The target is a response regulator transcription factor from Methylorubrum.

Target sequence: MPLFPSSLIYVVDDDPAVLHSTCFLFESAGHRAVAFASGEACLTAFPGPSPAVVLLDQIMPGLDGIEVFVRLRHLDPRVPVVLVTGHPNPSIRRRAHAAGIFLVEKPLALDDLSGLIAAGRNDRERLWSGEE

Starting binder: MSEKEELEKLIEELEEVLKKLLKKYGSPDSKKHYNIEMKEARKLLENSPDLERVKELVRRAIERDKEYLKQ

In silico complex, binder last:
């Protein structure tokens, strides 16, 4: 586990088991995880401390992940976001690409954690700089 | 009881609480995530140099799950 750098991670998913396993993985790596059971709940945390990444489930009741992402961009255009799905398909991939959000398949693994944080930063930098 | 035996009991408790959570709220994705969490917990038991930190992590996970079950 890293001794010094820890990151604040927001995890957004309507499934309690997914929330808890994802929080467990990040915490086991020395990070701080905050779980939100809906997109609406996540949006109420802004304005506030900026997380290193928001791990955002695509398929949720109410606002789906891409709808949440669009709203997060209006609230905090610098927030790093990664879209997560258990069932990637061509429609989800096209929507994520069009929205400019990096897409990852569930379940997440511990080896993915530093890559997810980096992917969130790269998406933010890409949006700000206009480069991919 | 040794630290390792104490952690093994905590991991058994985590498994029981997660099974209840799956039963109450579960989906096919839930089962995959349950398996990942349990695999990681057991891996930490076998490989971590700091079992006190792992026990604290597992206790927090148990408390989190129990709080969810109250809803």
């Amino acid at each position: 586990m890293p001794l010094f750098p820890s990151s604040l991670i927001y995890v957004v998913d309507d499934d309690p088991a997914v929330l808890h396993s994802t929080c467990f993985l990040f915490e086991s790596a020395g990070h701080r995880a905050v779980a939100f059971a809906s997109g609406e709940a996540c949006l109420t945390a802004f304005p506030g401390p900026s997380p290193a990444v928001v791990l955002l489930d695509q398929i949720m009741p109410g606002l789906d992940g891409i709808e949440v992402f669009v709203r997060l961009r209006h609230l905090d255009p610098r927030v790093p976001v990664v879209l997560v799905t258990g069932h990637p398909n061509p429609s989800i991939r096209r929507r994520a690409h069009a929205a400019g959000i990096f897409l990852v398949e569930k379940p997440l693994a511990l080896d993915d954690l530093s890559g997810l944080i980096a992917a969130g930063r790269n998406d933010r930098e890409r949006l700000w700089s206009g480069e991919e | 009881m040794s630290e390792k035996e104490e952690l093994e009991k905590l991991i058994e408790e985590l498994e029981e609480v997660l099974k209840k959570l799956l039963k109450k709220y579960g989906s096919p994705d839930s089962k995959k995530h349950y398996n990942i969490e349990m695999k990681e917990a057991r891996k930490l038991l076998e490989n971590s140099p700091d079992l006190e930190r792992v026990k604290e992590l597992v206790r927090r996970a148990i408390e989190r799950d129990k709080e969810y079950l109250k809803q």

All structures and binding effects here come from computer prediction, with no laboratory testing.

## E40N

Q: The binder's Glu40, in helix 2, rests against the target's Phe24 and Leu25. Is E40N predicted to bind better or worse?

A: Neither, it's about the same. Asn40 keeps the target's Phe24 and trades Leu25 for Leu110, suggesting that the negative charge is dispensable. The starting binder remains the current lead.

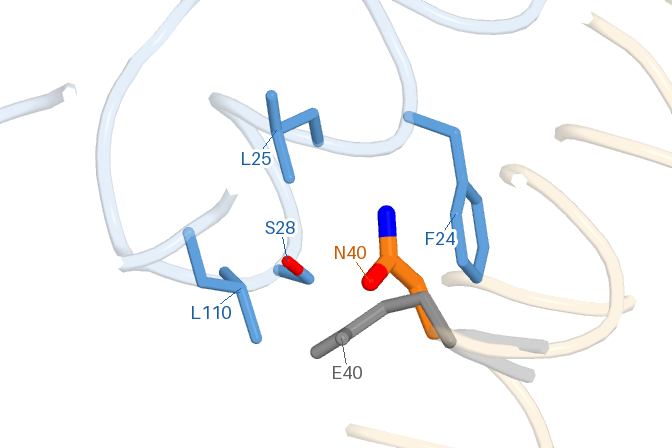
E40N near Phe24, Leu25 and Leu110, with the old side chain gray, the new one orange and target residues blue. Each close-up shows one of several predicted models, with close polar atoms joined by dashes; the discussion ignores those that don't recur across predictions.

## L57F

Q: In helix 3, Leu57 touches the target's Phe24, Glu27 and Ser28. Weaker or stronger with L57F?

A: Weaker, in the prediction, so leucine stays. Phe57 meets the same residues, so contacts alone don't explain the drop. The ring may be too bulky.

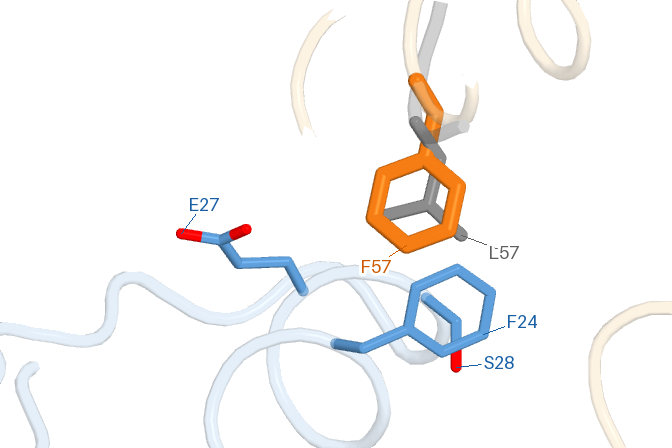
L57F beside the target's Phe24, Glu27 and Ser28.

## S30N

Q: Ser30, in the loop before helix 2, hydrogen-bonds to the target's Asp15. What does S30N do to the interaction?

A: It tightens the predicted interaction and becomes the current lead. Asn30 gives up that bond and settles against the target's Ala17, as does the binder's Tyr34. Covering this small nonpolar side chain may be worth more than the hydrogen bond.

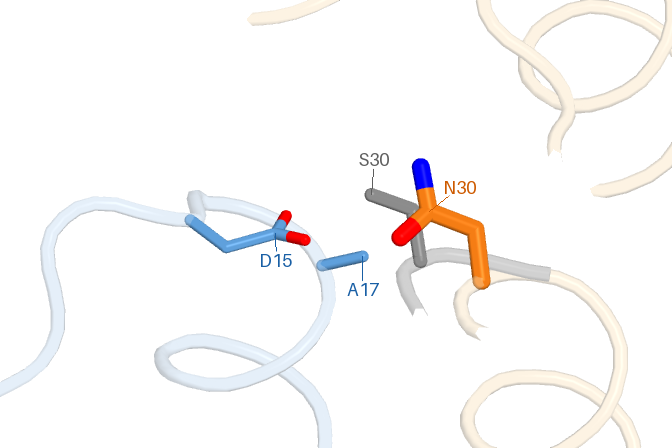
S30N with the target's Asp15 and Ala17.

## L44V and V58T

Q: Leu44 in helix 2 and Val58 in helix 3 both touch the target's Phe24, and Leu44 also meets Ser28. Do L44V and V58T together improve complementarity?

A: No, predicted binding worsens sharply, and the pair is dropped. The binder shifts, Val44 leaves the target's Phe24 for Ser28 and Leu110, and Thr58 only grazes the ring. Lost hydrophobic cover is a likely cause, though either change could be responsible.

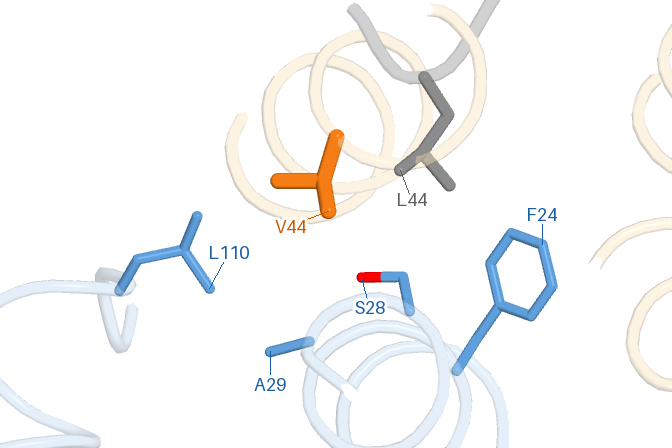
L44V among the target's Phe24, Ser28, Ala29 and Leu110.

## E40D and R60G

Q: Glu40 lies against the target's Phe24 and Leu25, while Arg60 in helix 3 forms a salt bridge with its Glu27. With E40D and R60G, is binding increased, decreased or unchanged?

A: Greatly decreased, by prediction, with no reliable bound arrangement. Glycine cannot make the salt bridge and tends to destabilize helices, which makes R60G a suspect, but this design doesn't separate the changes. Neither is kept.

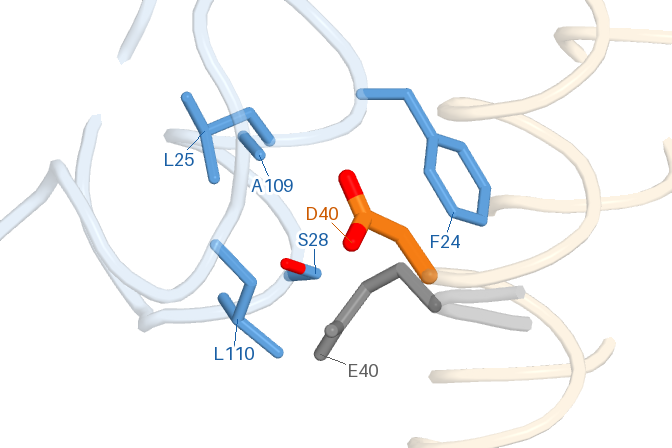
E40D near the target's Phe24, Leu25 and Leu110.

## K32F and Y68M

Q: Lys32 in helix 2 brushes the target's Pro107, and Tyr68 in helix 3 rests on its Pro16 and His20. Would K32F with Y68M bind better or worse?

A: Much worse, the model predicts, so the current lead stands. The binder cannot be placed with confidence, leaving no contacts to show which change is at fault.

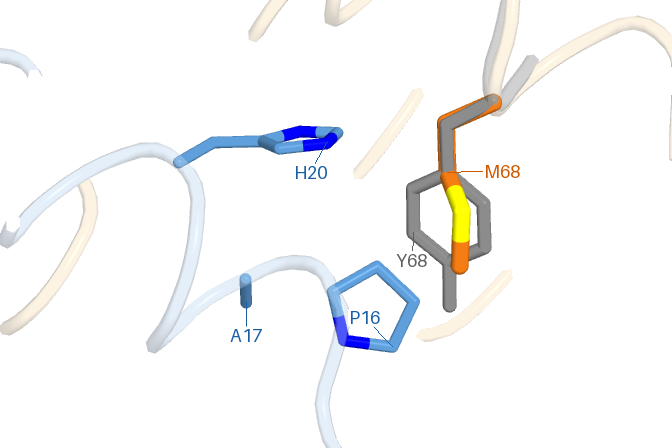
Y68M, laid onto the earlier pose, with the target's Pro16, Ala17 and His20.

## P49V and L57T

Q: Pro49, in the loop before helix 3, skims the target's Met1, while Leu57 meets its Phe24, Glu27 and Ser28. Weaker or stronger with P49V and L57T?

A: Stronger, as modelled, and both enter the current lead. Val49 contacts the target's Met1, Thr57 keeps Phe24 and Glu27, and the binder's Leu14 now reaches Phe24. A smaller residue at 57 may let the helices settle around that ring, but the credit belongs to the pair.

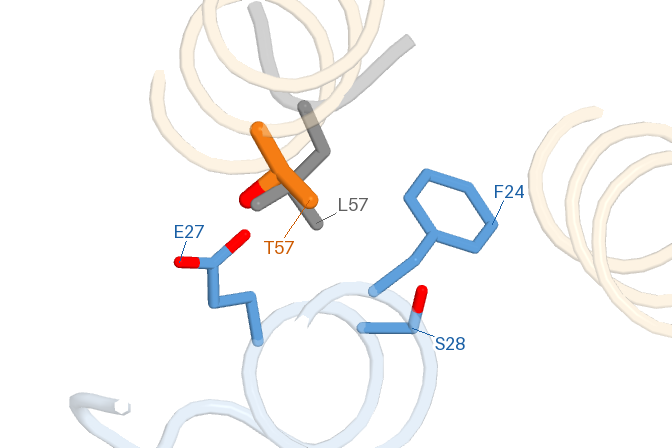
L57T beside the target's Phe24, Glu27 and Ser28.

## V49I

Q: The binder's Val49 leans on the target's Met1. How does V49I affect the interaction?

A: The predicted interaction holds, and valine stays. Ile49 makes no lasting target contact, which suggests that touching Met1 counts for little.

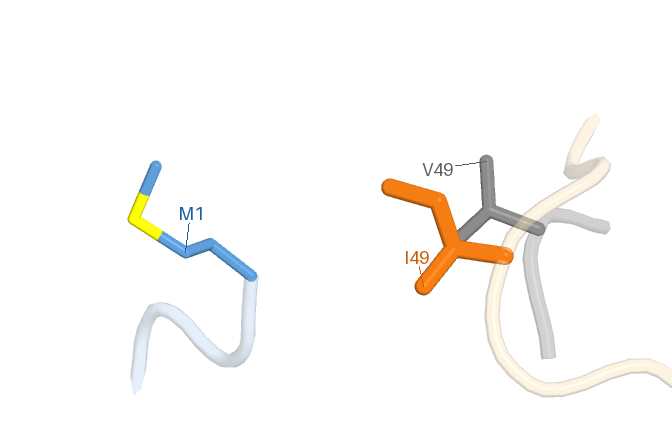
V49I and the target's Met1.

## E40D and R53H

Q: Glu40 touches the target's Phe24 and Leu25, and Arg53 in helix 3 hydrogen-bonds to its backbone at Glu27 and Ser28. Do E40D and R53H improve the fit?

A: No, predicted binding is unchanged, and neither is adopted. His53 keeps both backbone bonds, while Asp40 turns to the target's Leu110 and bonds to its backbone. The binder's Lys43 gains a salt bridge to the target's Asp111, but other contacts fade. Aspartate is tolerated here, adding to the suspicion that R60G drove the earlier loss.

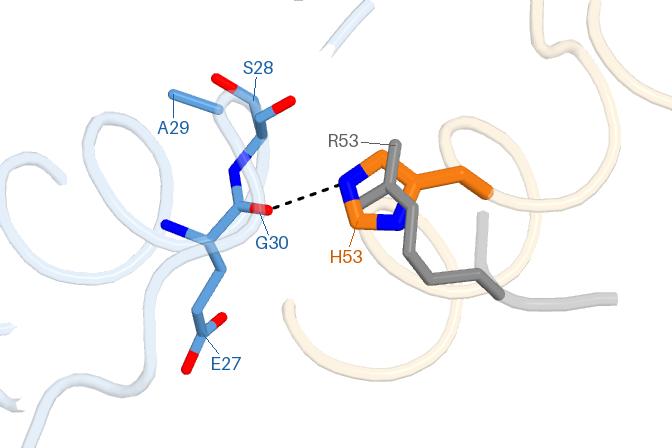
R53H beside the target's Glu27, Ser28 and Gly30.

## H33Y

Q: His33 in helix 2 touches the target's Ala17, Val18, Lys106 and Pro107 and hydrogen-bonds to its Ser21. Does H33Y increase binding, decrease it or leave it unchanged?

A: Predicted binding increases, making this the current lead. Tyr33 keeps only the target's Ala17, Val18 and Pro107. All are nonpolar, so a larger aromatic ring plausibly suits them well enough to outweigh the lost hydrogen bond.

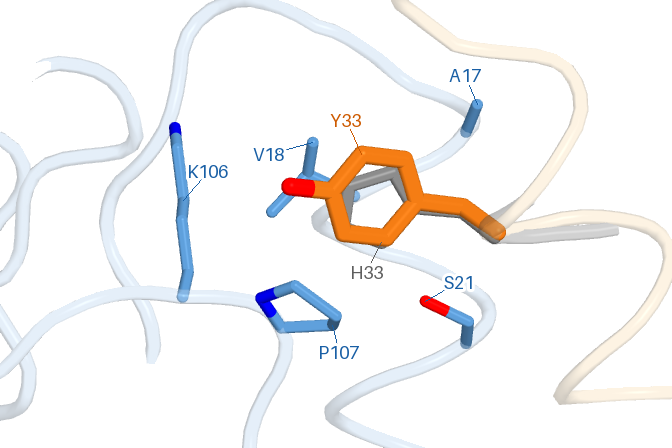
H33Y among the target's Ala17, Val18, Ser21, Lys106 and Pro107.

## R53Q

Q: Arg53 now bonds to the backbone of the target's Glu27 and touches its Gly30. Would an R53Q variant bind better or worse?

A: About the same, in the prediction, so arginine stays. Gln53 preserves the backbone bond, which needs a hydrogen donor but apparently no positive charge.

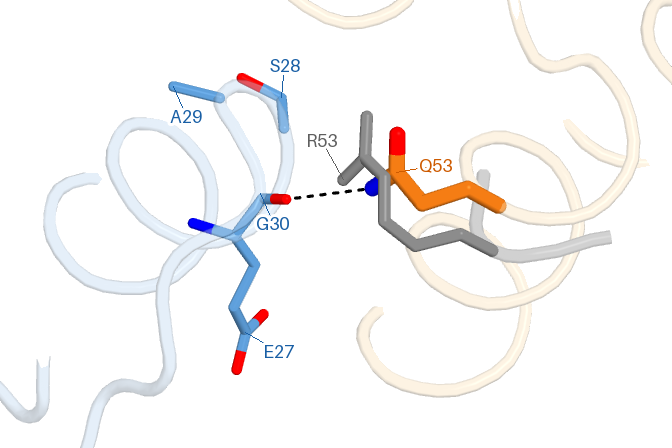
R53Q beside the target's Glu27, Ser28 and Gly30.

## N30A

Q: The binder's Asn30 sits against the target's Ala17. Weaker or stronger with N30A?

A: Much weaker, as computed, so asparagine stays. Ala30 hardly reaches the target's Ala17, and the binder's Leu14 loses the target's Phe24. Asparagine may supply both reach and a favorable loop shape.

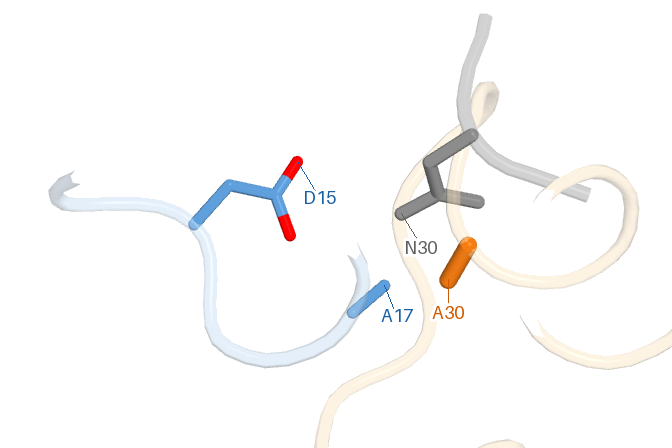
N30A with the target's Asp15 and Ala17.

## E37A

Q: Glu37 in helix 2 lies against the target's Ser21 and Phe24 and hydrogen-bonds to the Ser21 backbone. What does E37A do to the interaction?

A: It greatly loosens the predicted interaction and is discarded. Ala37 keeps only the target's Ser21, and the binder shifts, pulling its Asn30, Tyr33 and Tyr34 off the target's Ala17. A long side chain here seems to brace the pose.

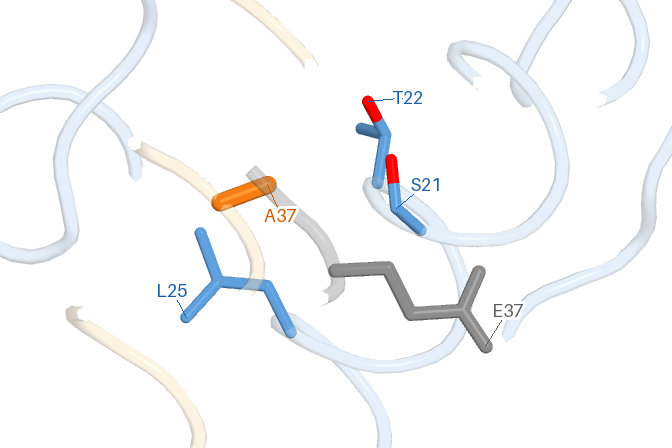
E37A with the target's Ser21, Thr22 and Leu25, the old binder laid onto the new pose.

## Y68E

Q: Tyr68 rests on the target's Pro16 and His20. Does Y68E improve complementarity?

A: No, modelled binding is unchanged, and tyrosine stays. Glu68 touches both residues and adds a hydrogen bond to the target's His20, perhaps offsetting the missing ring.

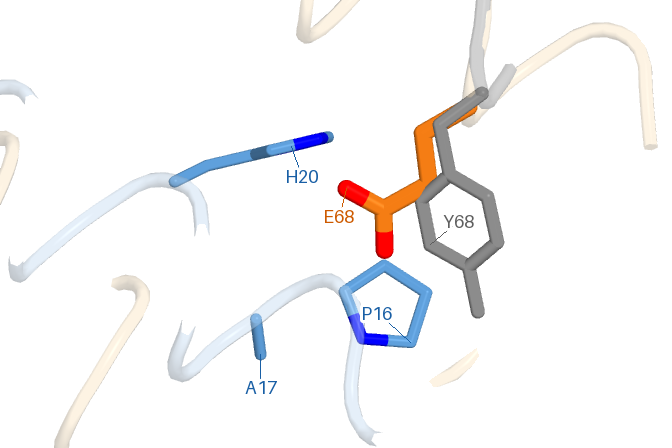
Y68E near the target's Pro16, Ala17 and His20.

## L22I

Q: Leu22, in helix 1, has no consistent contact with the target. Is binding with L22I increased, decreased or unchanged?

A: Unchanged, by prediction, as suits a conservative swap away from the interface. Ile22 makes no lasting contact either and isn't kept.

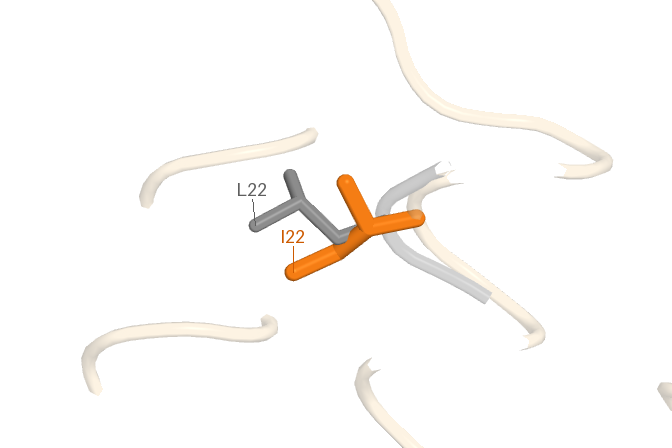
L22I, with no target residue close enough to draw.

## L44W

Q: Leu44 sits against the target's Phe24 and Ser28. Would L44W bind better or worse?

A: Far worse, the model predicts, so leucine stays. No dependable complex emerges, probably because tryptophan is too large for the space beside the target's Phe24.

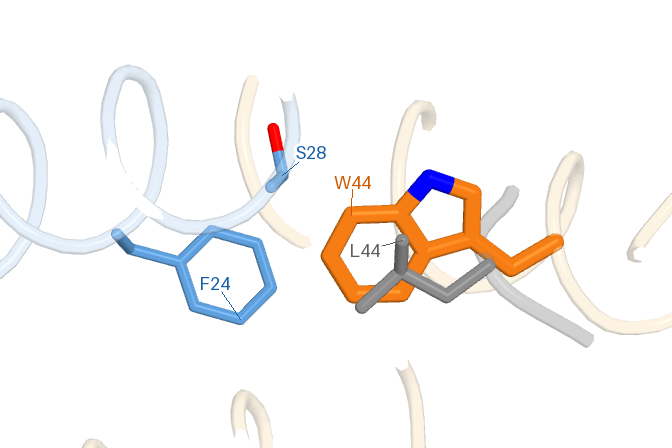
L44W with the target's Phe24 and Ser28.

## E37K

Q: Glu37 touches the target's Ser21 and Phe24, with a bond to the Ser21 backbone. Weaker or stronger with E37K?

A: Neither, in the prediction, and glutamate stays. Lys37 loses the bond and reverses the charge, yet still touches both residues. Set beside alanine, this suggests that reaching the target's Phe24 matters most.

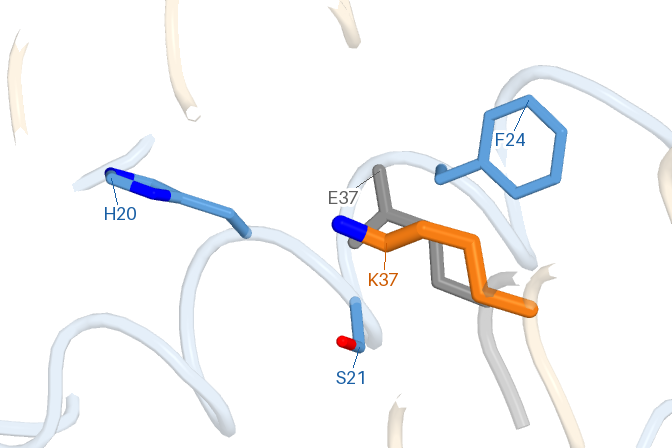
E37K with the target's His20, Ser21 and Phe24.

## R53T and R64T

Q: Arg53 meets the target's Glu27 backbone and Gly30. Arg64, also in helix 3, touches the target's His20 and forms a salt bridge with its Glu27. What do R53T and R64T do together?

A: They severely loosen the predicted interaction, leaving no trustworthy pose, and are dropped. Threonine is probably too short to replace either link to Glu27, though the individual effects are unknown.

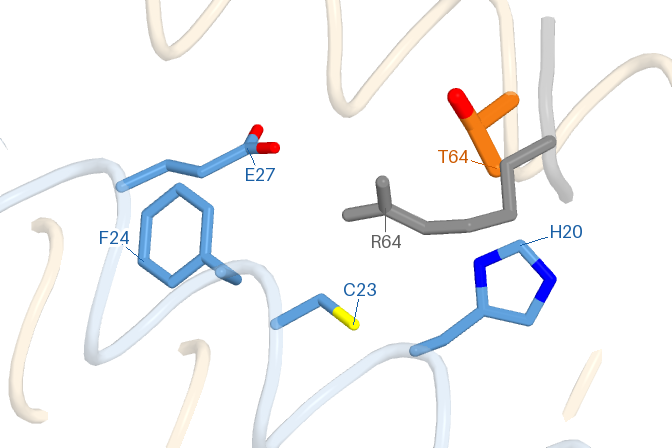
R64T near the target's His20, Cys23, Phe24 and Glu27.

## What this target wants

The best design carries S30N, H33Y, P49V and L57T. It is predicted to bind far better than the start, with a confidently modelled interface.

Final binder: MSEKEELEKLIEELEEVLKKLLKKYGSPDNKKYYNIEMKEARKLLENSVDLERVKETVRRAIERDKEYLKQ

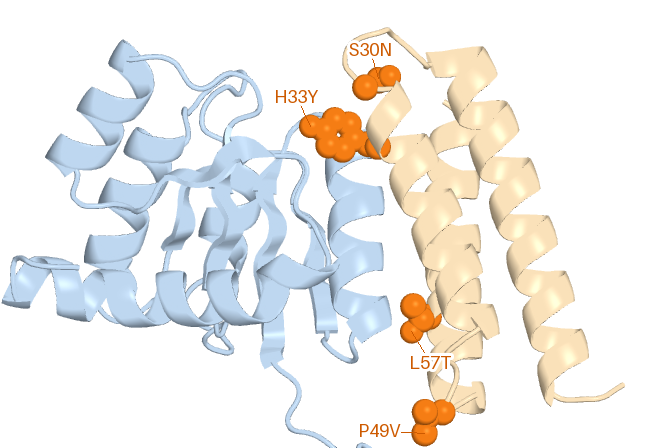
The final complex, with the target pale blue, the binder pale orange and changed side chains as orange spheres.

The predictions favor a close fit around the target's Phe24, which is surrounded by the binder's Leu14, Glu37, Glu40, Ala41, Leu44, Thr57 and Ala61. Position 37 needs a long side chain of either charge, 44 suits leucine, and 57 suits something compact. Position 40 accepts shorter polar residues.

On the nonpolar patch formed by the target's Ala17, Val18 and Pro107, they favor asparagine at binder position 30 and tyrosine at 33, even at the cost of hydrogen bonds.

At the target's Glu27, they favor a hydrogen donor with enough reach at binder position 53, and keeping Arg60 and Arg64, although those two were only changed alongside other residues. Binder positions 22, 49 and 68 allow some variation.

The changes they disfavor are large rings at 44 or 57, alanine at 30 or 37, and paired changes that strip contacts from the target's Phe24 or Glu27.